The target is a nucleotidyltransferase domain-containing protein from the Terrabacteria group. Its binding site combines a largely hydrophobic helical surface with neighbouring strands and loops that carry several polar and charged side chains. The binder is a 77-residue helical minibinder. All structures and binding effects here are computed, not measured.

Target sequence: MDKRKNKRKIASRETIIRKLKEATASLEKEIKIDKVYLFGSYANGNPRDYSDVDVAVISPDFGKNFINETVFLMEFFHKTGLIVEPHVYTRDEYKEAIEGTFLYDEVIQKGITI

Starting binder: MSKWQRIAVRLQELLDEFEPAMIAAFEEFEREEGGEPSPREKYRILREIRDRLVARYPEDRKLLHIIEFHFAKKHIN

Predicted starting complex, target first:
């Protein structure tokens, strides 16, 4: 494998977390961030080859245009070398999260805070 | 048009196909079952629509999962 083009088939969870922390610090320069979570297969220890990294971003700046906000995050994380599946959440959605919703059960309870 | 502008356009196109299918499926459920689908039934319906569209547009699996999630949080609380 070309060492300049690909690092490995499945990045370790620890590597993903480190990259997300670095990317989040940069992202905080562009938008207000309340929370960032890694969730899904990388958080639960069952990633597959070419699995996307599931990332939830909670921001009071979100809520105006789902498509633009999603693409903004995709572009931002792509610049850091991460292929992510971003999930945008507003501050209100985070505050209102309760047991039985995806945000509470899969992101807050099972995810890893970045 | 940049890569990211093309992704935004594609997201809009897929959303425009997903949403009417979702509305029709919820209405069909109400006609057949006599009431609004439960949260679990809404998740099943959204997943079935996502899977059907992924079968038609396999290259858009990621975008379709994002759209499914958007509608789940919009319609299931």
């Amino acid at each position: 494998m070309d060492k300049r083009k690909n690092k490995r088939k499945i990045a370790s969870r620890e590597t993903i977390i480190r990259k997300l922390k670095e990317a989040t610090a940069s992202l905080e320069k562009e938008i207000k961030i309340d929370k960032v979570y890694l969730f899904g297969s990388y958080a639960n220890g069952n990633p597959r080859d070419y699995s996307d990294v599931d990332v939830a971003v909670i921001s009071p700046d979100f809520g105006k245009n789902f498509i633009n906000e999603t693409v903004f995050l995709m572009e931002f994380f792509h610049k850091t070398g991460l292929i992510v599946e971003p999930h945008v959440y507003t501050r209100d959605e985070y505050k209102e999260a309760i047991e039985g919703t995806f945000l509470y059960d899969e992101v807050i309870q099972k995810g890893i805070t970045i | 048009m940049s890569k990211w502008q093309r992704i935004a356009v594609r997201l809009q196109e897929l959303l425009d196909e997903f949403e009417p299918a979702m509305i029709a499926a919820f209405e069909e459920f109400e006609r057949e079952e006599g009431g609004e689908p439960s949260p679990r039934e809404k998740y099943r319906i959204l997943r079935e629509i996502r899977d059907r569209l992924v079968a038609r547009y396999p290259e858009d699996r990621k975008l379709l999962h994002i759209i499914e999630f958007h509608f789940a949080k919009k319609h299931i609380n």

Each design modifies the running best, initially the starting binder, and is compared with it.

Binder Phe69, on helix 3, rests against target His87, Tyr89 and Phe102. What happens to predicted binding with Phe69→Ser? It improves, and this design becomes the running best. The serine hydrogen-bonds to target His87, while binder Tyr43 gains a hydrogen bond to the target's Phe102 backbone. These polar contacts may outweigh the lost aromatic packing.

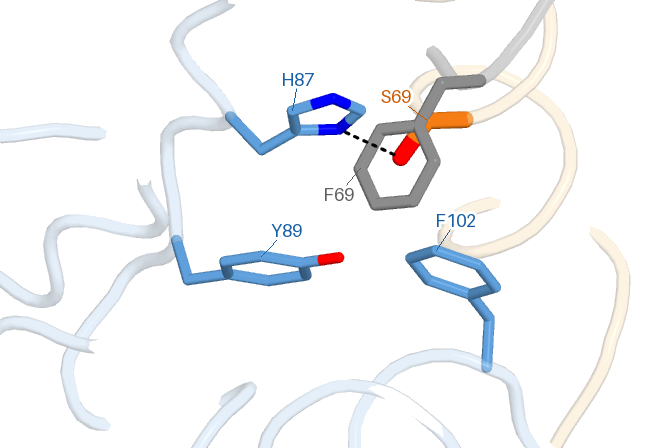
Phe69→Ser beside target His87, Tyr89 and Phe102, with the old side chain gray, the new one orange and target residues blue. These views use one predicted model apiece and draw its polar contacts as dashes; the description keeps to bonds found in a majority of the models.

On binder helix 1, Ile7 grazes target Val71 and Met74, and Leu11 meets target Ile67 and Thr70. Does Ile7→Leu + Leu11→Ile weaken predicted binding? Yes, greatly. Leu7 sits more firmly against its neighbours, while Ile11 loses target Thr70. Changed branching may disturb how the helix seats, though this pair alone cannot show which substitution matters.

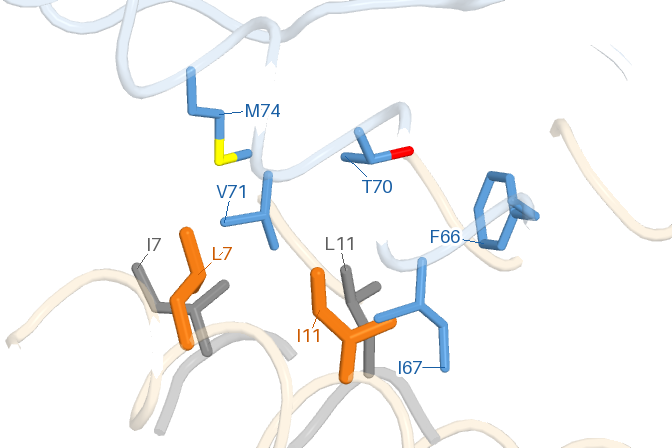
Ile7→Leu + Leu11→Ile near target Ile67, Thr70, Val71 and Met74.

Binder His65 only brushes target Glu85 and His87. How would you rate His65→Glu? Neutral, most likely: predicted binding is about the same, so the running best stands. The glutamate brings a like charge near target Glu85, but this peripheral position may give it room to avoid much repulsion.

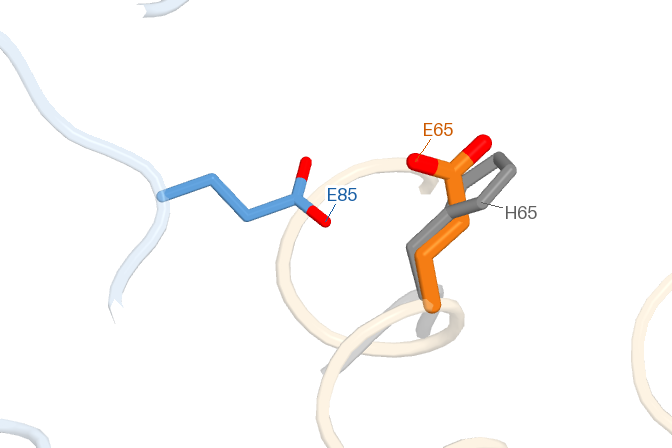
His65→Glu near target Glu85.

Binder Gln12 touches target Ile67, while binder Lys62 lies along target Glu85 and forms a salt bridge with target Asp52. What is the predicted effect of Gln12→Arg + Lys62→Ala? Negative. Arg12 keeps the existing contact, but Ala62 scarcely reaches either acidic residue, a plausible source of the loss.

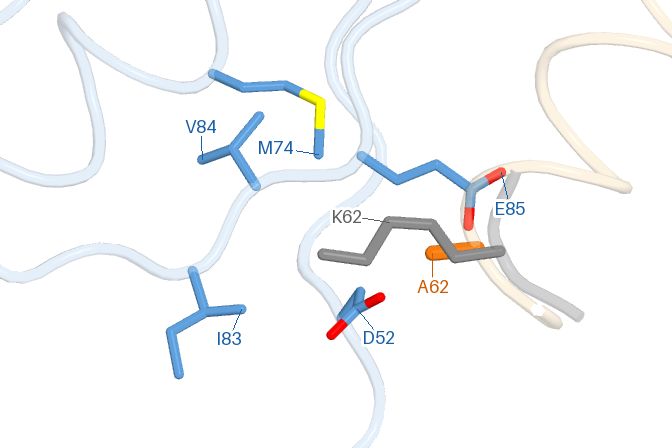
Lys62→Ala near target Asp52, Val84 and Glu85.

Binder Ile66 nestles among target Phe66, Thr70 and Glu85. Does Ile66→Leu improve predicted binding? No, it makes it worse. Leucine touches target Glu85 and His87 but leaves Phe66 and Thr70, and binder helix 1 also loses contact with those two. Isoleucine's branch near the backbone seems to fit this spot between helix and strand better.

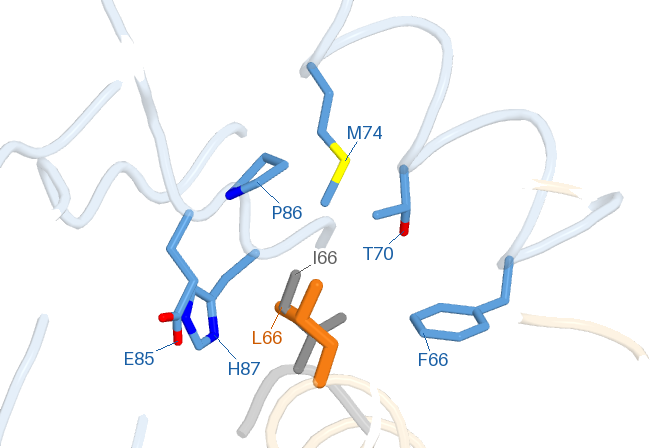
Ile66→Leu among target Phe66, Thr70, Glu85 and His87.

How is the computed favourability of binding affected by Lys62→Ala alone, at the binder residue that reaches target Asp52 and Glu85? It goes down. The salt bridge and most of the packing disappear, and a new contact between binder Leu63 and target Met74 does not compensate. Alanine is probably too short, which could also account for the earlier result with Arg12.

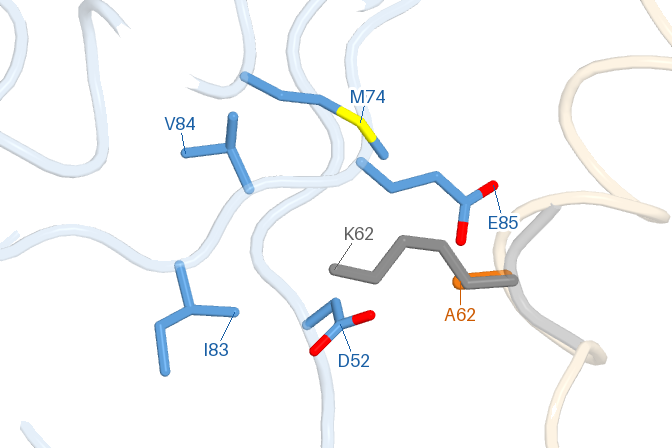
Lys62→Ala near target Asp52, Met74 and Glu85.

Binder Leu11 and Gln12 both touch target Ile67, and Leu11 also reaches target Thr70. What happens to predicted binding with Leu11→Tyr + Gln12→His? It gets much weaker. The complex has no reliably modelled arrangement, so new contacts cannot be assigned. The rings might crowd the meeting helices, but that is conjecture.

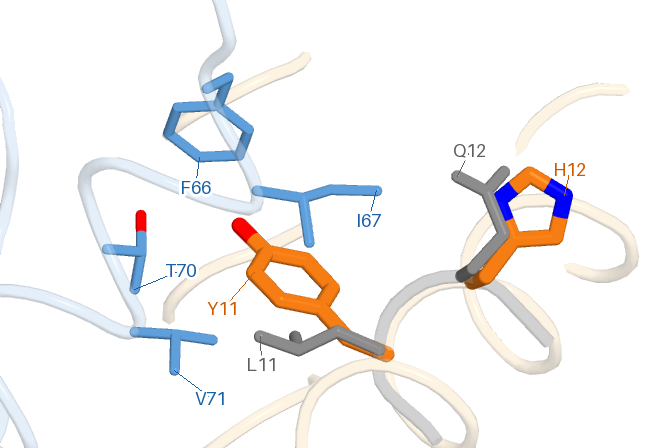
Leu11→Tyr + Gln12→His near target Ile67 and Thr70.

Binder Ala8 lightly touches target Ile67 and Val71. Binder Tyr43, on helix 2, leans on target Thr101 and hydrogen-bonds to the Phe102 backbone. Does Ala8→Leu + Tyr43→Met weaken predicted binding? Yes, by a lot. Leu8 settles against target Ile67, but Met43 makes no lasting target contact. Either crowding at position 8 or losing the tyrosine's hold on the loop could be responsible.

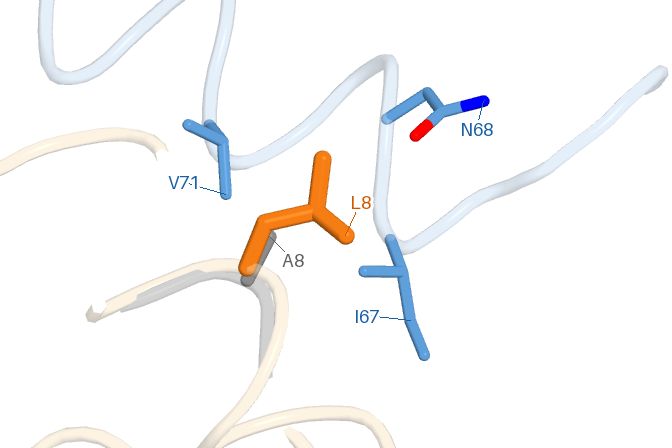
Ala8→Leu near target Ile67, Asn68 and Val71.

How would you rate Tyr43→Thr + Ile66→Arg, replacing the binder's contacts with the target's Thr101 loop and with target Phe66, Thr70 and Glu85? Very harmful, by prediction. Arg66 forms a salt bridge with target Glu85 and a hydrogen bond to target His87, but gives up Phe66 and Thr70. Thr43 has no consistent partner, and binder Ser69 loses its bond to His87. The new polar contacts apparently cannot cover these combined losses.

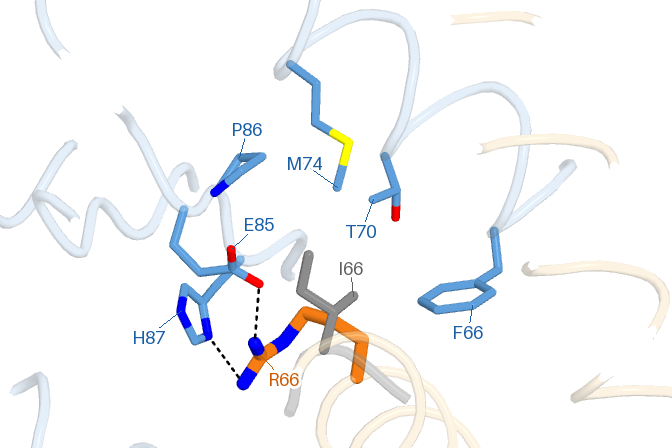
Ile66→Arg among target Phe66, Thr70, Glu85 and His87.

Binder Leu63 skims target Met74, and binder Ile66 meets target Phe66, Thr70 and Glu85. What is the predicted effect of Leu63→Ala + Ile66→Glu? Negative, and strongly so. Ala63 loses touch with the target, Glu66 sits near the like-charged target Glu85, and hydrogen bonds from binder Tyr43 and Ser69 vanish. Repulsion and lost packing may both contribute.

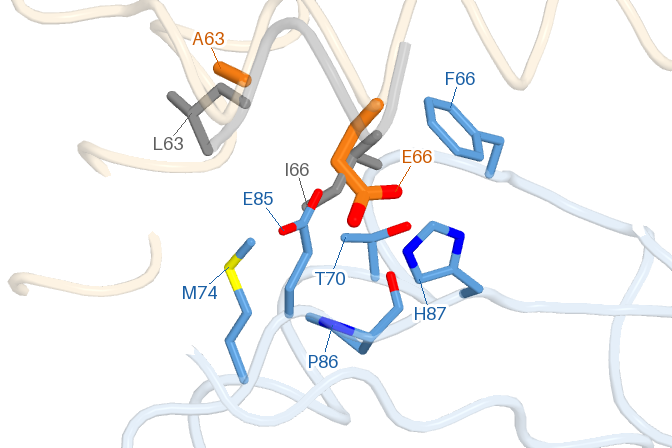
Leu63→Ala + Ile66→Glu near target Phe66, Met74 and Glu85.

Binder Leu11 spans target Ile67 and Thr70. Does Leu11→Ile by itself improve predicted binding? No, it is roughly neutral, and the running best is unchanged. Ile11 keeps only target Ile67, which binder Leu15 now also touches. This tolerance suggests that the earlier large loss came from Ile7→Leu, alone or in combination with Ile11.

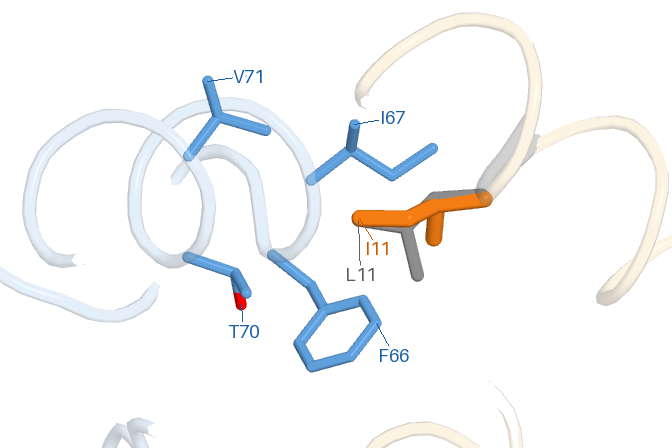
Leu11→Ile near target Ile67 and Thr70.

Binder Lys73 touches target Tyr89, hydrogen-bonds to the target's Val88 backbone and forms a salt bridge with target Glu93. How is the computed favourability of binding affected by Lys73→Ala? It goes up, giving a new running best. Alanine still touches Tyr89 and Glu93, and binder Asn77 gains a hydrogen bond to the Glu93 backbone. A small side chain may let the end of the helix settle closer.

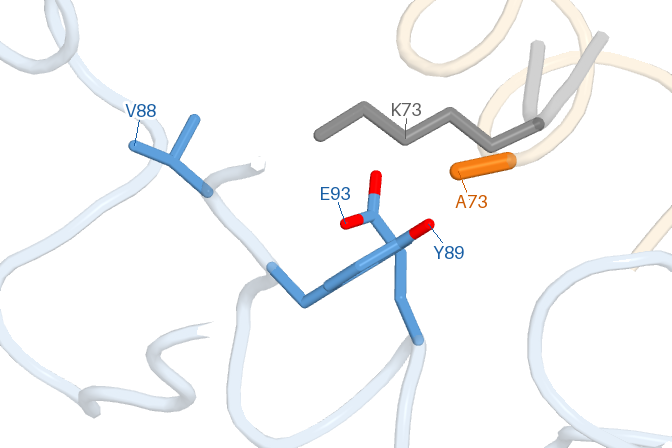
Lys73→Ala beside target Val88, Tyr89 and Glu93.

Binder Ala73 now rests against target Tyr89 and Glu93. What happens to predicted binding with Ala73→Phe? It gets weaker. The ring touches target Glu93 and Leu103 but leaves Tyr89, and binder Asn77 loses its hydrogen bond. Like lysine, phenylalanine may be too large here.

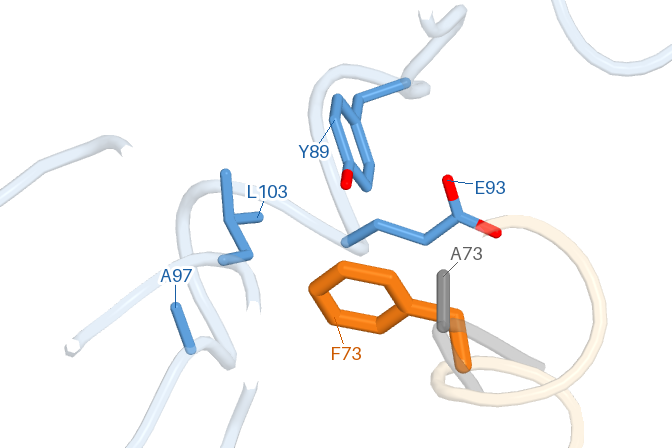
Ala73→Phe near target Tyr89, Glu93 and Leu103.

Besides pairing with target Asp52 and touching Glu85, binder Lys62 hydrogen-bonds to the target's Val84 backbone. Does Lys62→Phe weaken predicted binding? Yes, sharply. The ring contacts all three residues and target Met74, and binder Arg61 takes over the salt bridge. These contacts do not explain the drop, though a rigid ring may fit poorly where a flexible chain lay.

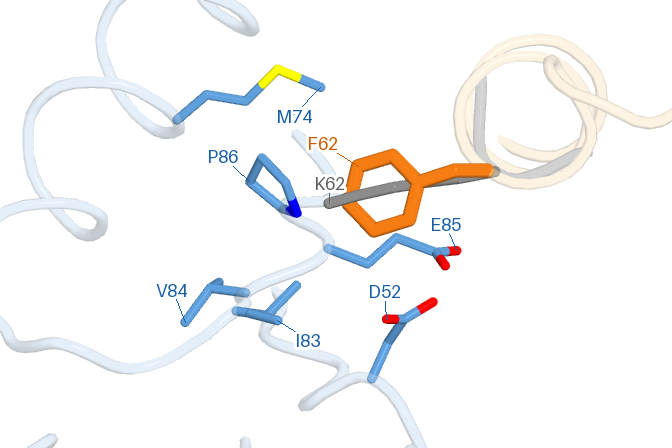
Lys62→Phe among target Asp52, Met74, Val84 and Glu85.

Binder Lys62 engages target Asp52, Val84 and Glu85, while binder Ser69 now hydrogen-bonds to target His87 and Tyr89. How would you rate Lys62→Met + Ser69→Phe? Beneficial, by prediction, and it becomes the running best. Met62 lies against the same three residues, binder Arg61 pairs with Asp52, and Phe69 meets target Phe39, His87 and Phe102. Methionine plausibly preserves the flexible reach that alanine and phenylalanine lack. Neither substitution can be credited alone, and serine's earlier advantage suggests that position 69 depends on its surroundings.

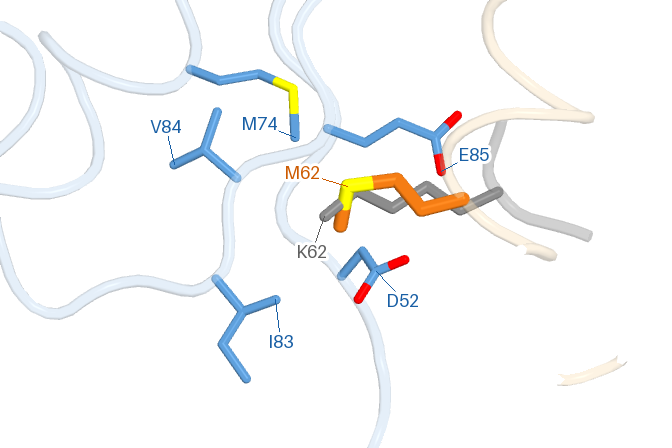
Lys62→Met near target Asp52, Val84 and Glu85.

Binder Leu63 now rests on target Met74, and binder Phe69 on target Phe39, His87 and Phe102. What is the predicted effect of Leu63→Asp + Phe69→Leu? Neutral, so the pair is not kept. Asp63 scarcely meets Met74, and Leu69 retains His87 and Phe102. A new hydrogen bond from binder His65 to target Glu85 may offset the lost packing.

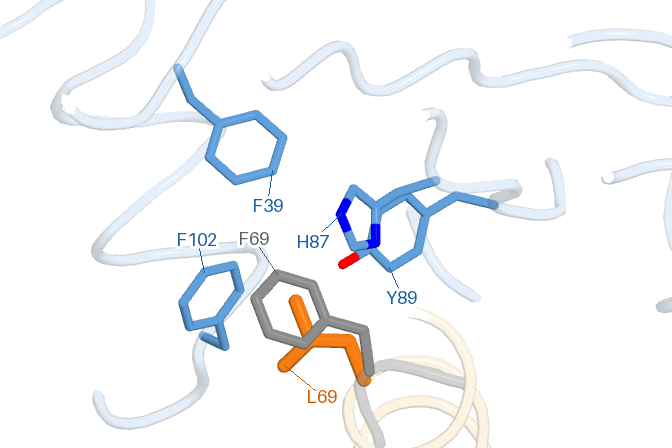
Phe69→Leu near target Phe39, His87 and Phe102.

The best design overall carries Lys62→Met + Lys73→Ala, with its original Phe69 restored. It has a confidently modelled interface and is predicted to bind far better than the starting binder.

Final binder: MSKWQRIAVRLQELLDEFEPAMIAAFEEFEREEGGEPSPREKYRILREIRDRLVARYPEDRMLLHIIEFHFAAKHIN

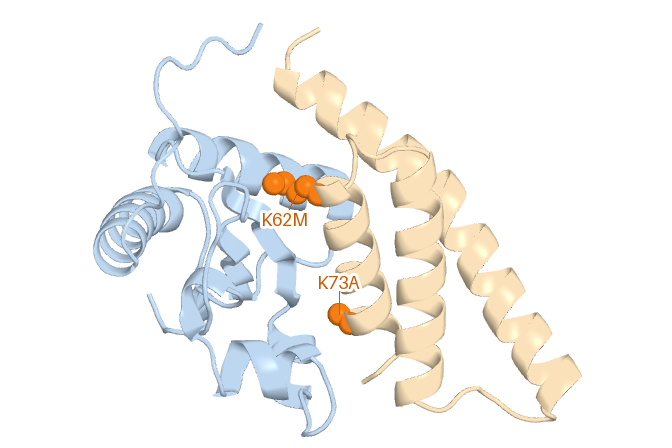
The final complex, with the target pale blue, the binder pale orange and the side chains that differ from the start as orange spheres.

For this target, the predictions favour a hydrophobic face on binder helix 1. Ile7, leucine or isoleucine at 11, Leu15 and the never-varied Trp4 cover the target's surface from Phe66 to His78. Keep binder Tyr43 against the target's Phe102 loop, although its replacements were tested only in pairs.

On binder helix 3, they favour isoleucine at 66, alanine at 73, and a long, flexible side chain at 62, with Lys62 or Arg61 pairing with target Asp52. Binder position 69 accommodates serine, phenylalanine or leucine, depending on context. They disfavour alanine or phenylalanine at 62, leucine at 66 and bulk at 73. On the evidence of paired substitutions only, also avoid charge at 66 and larger side chains at 8 or 11.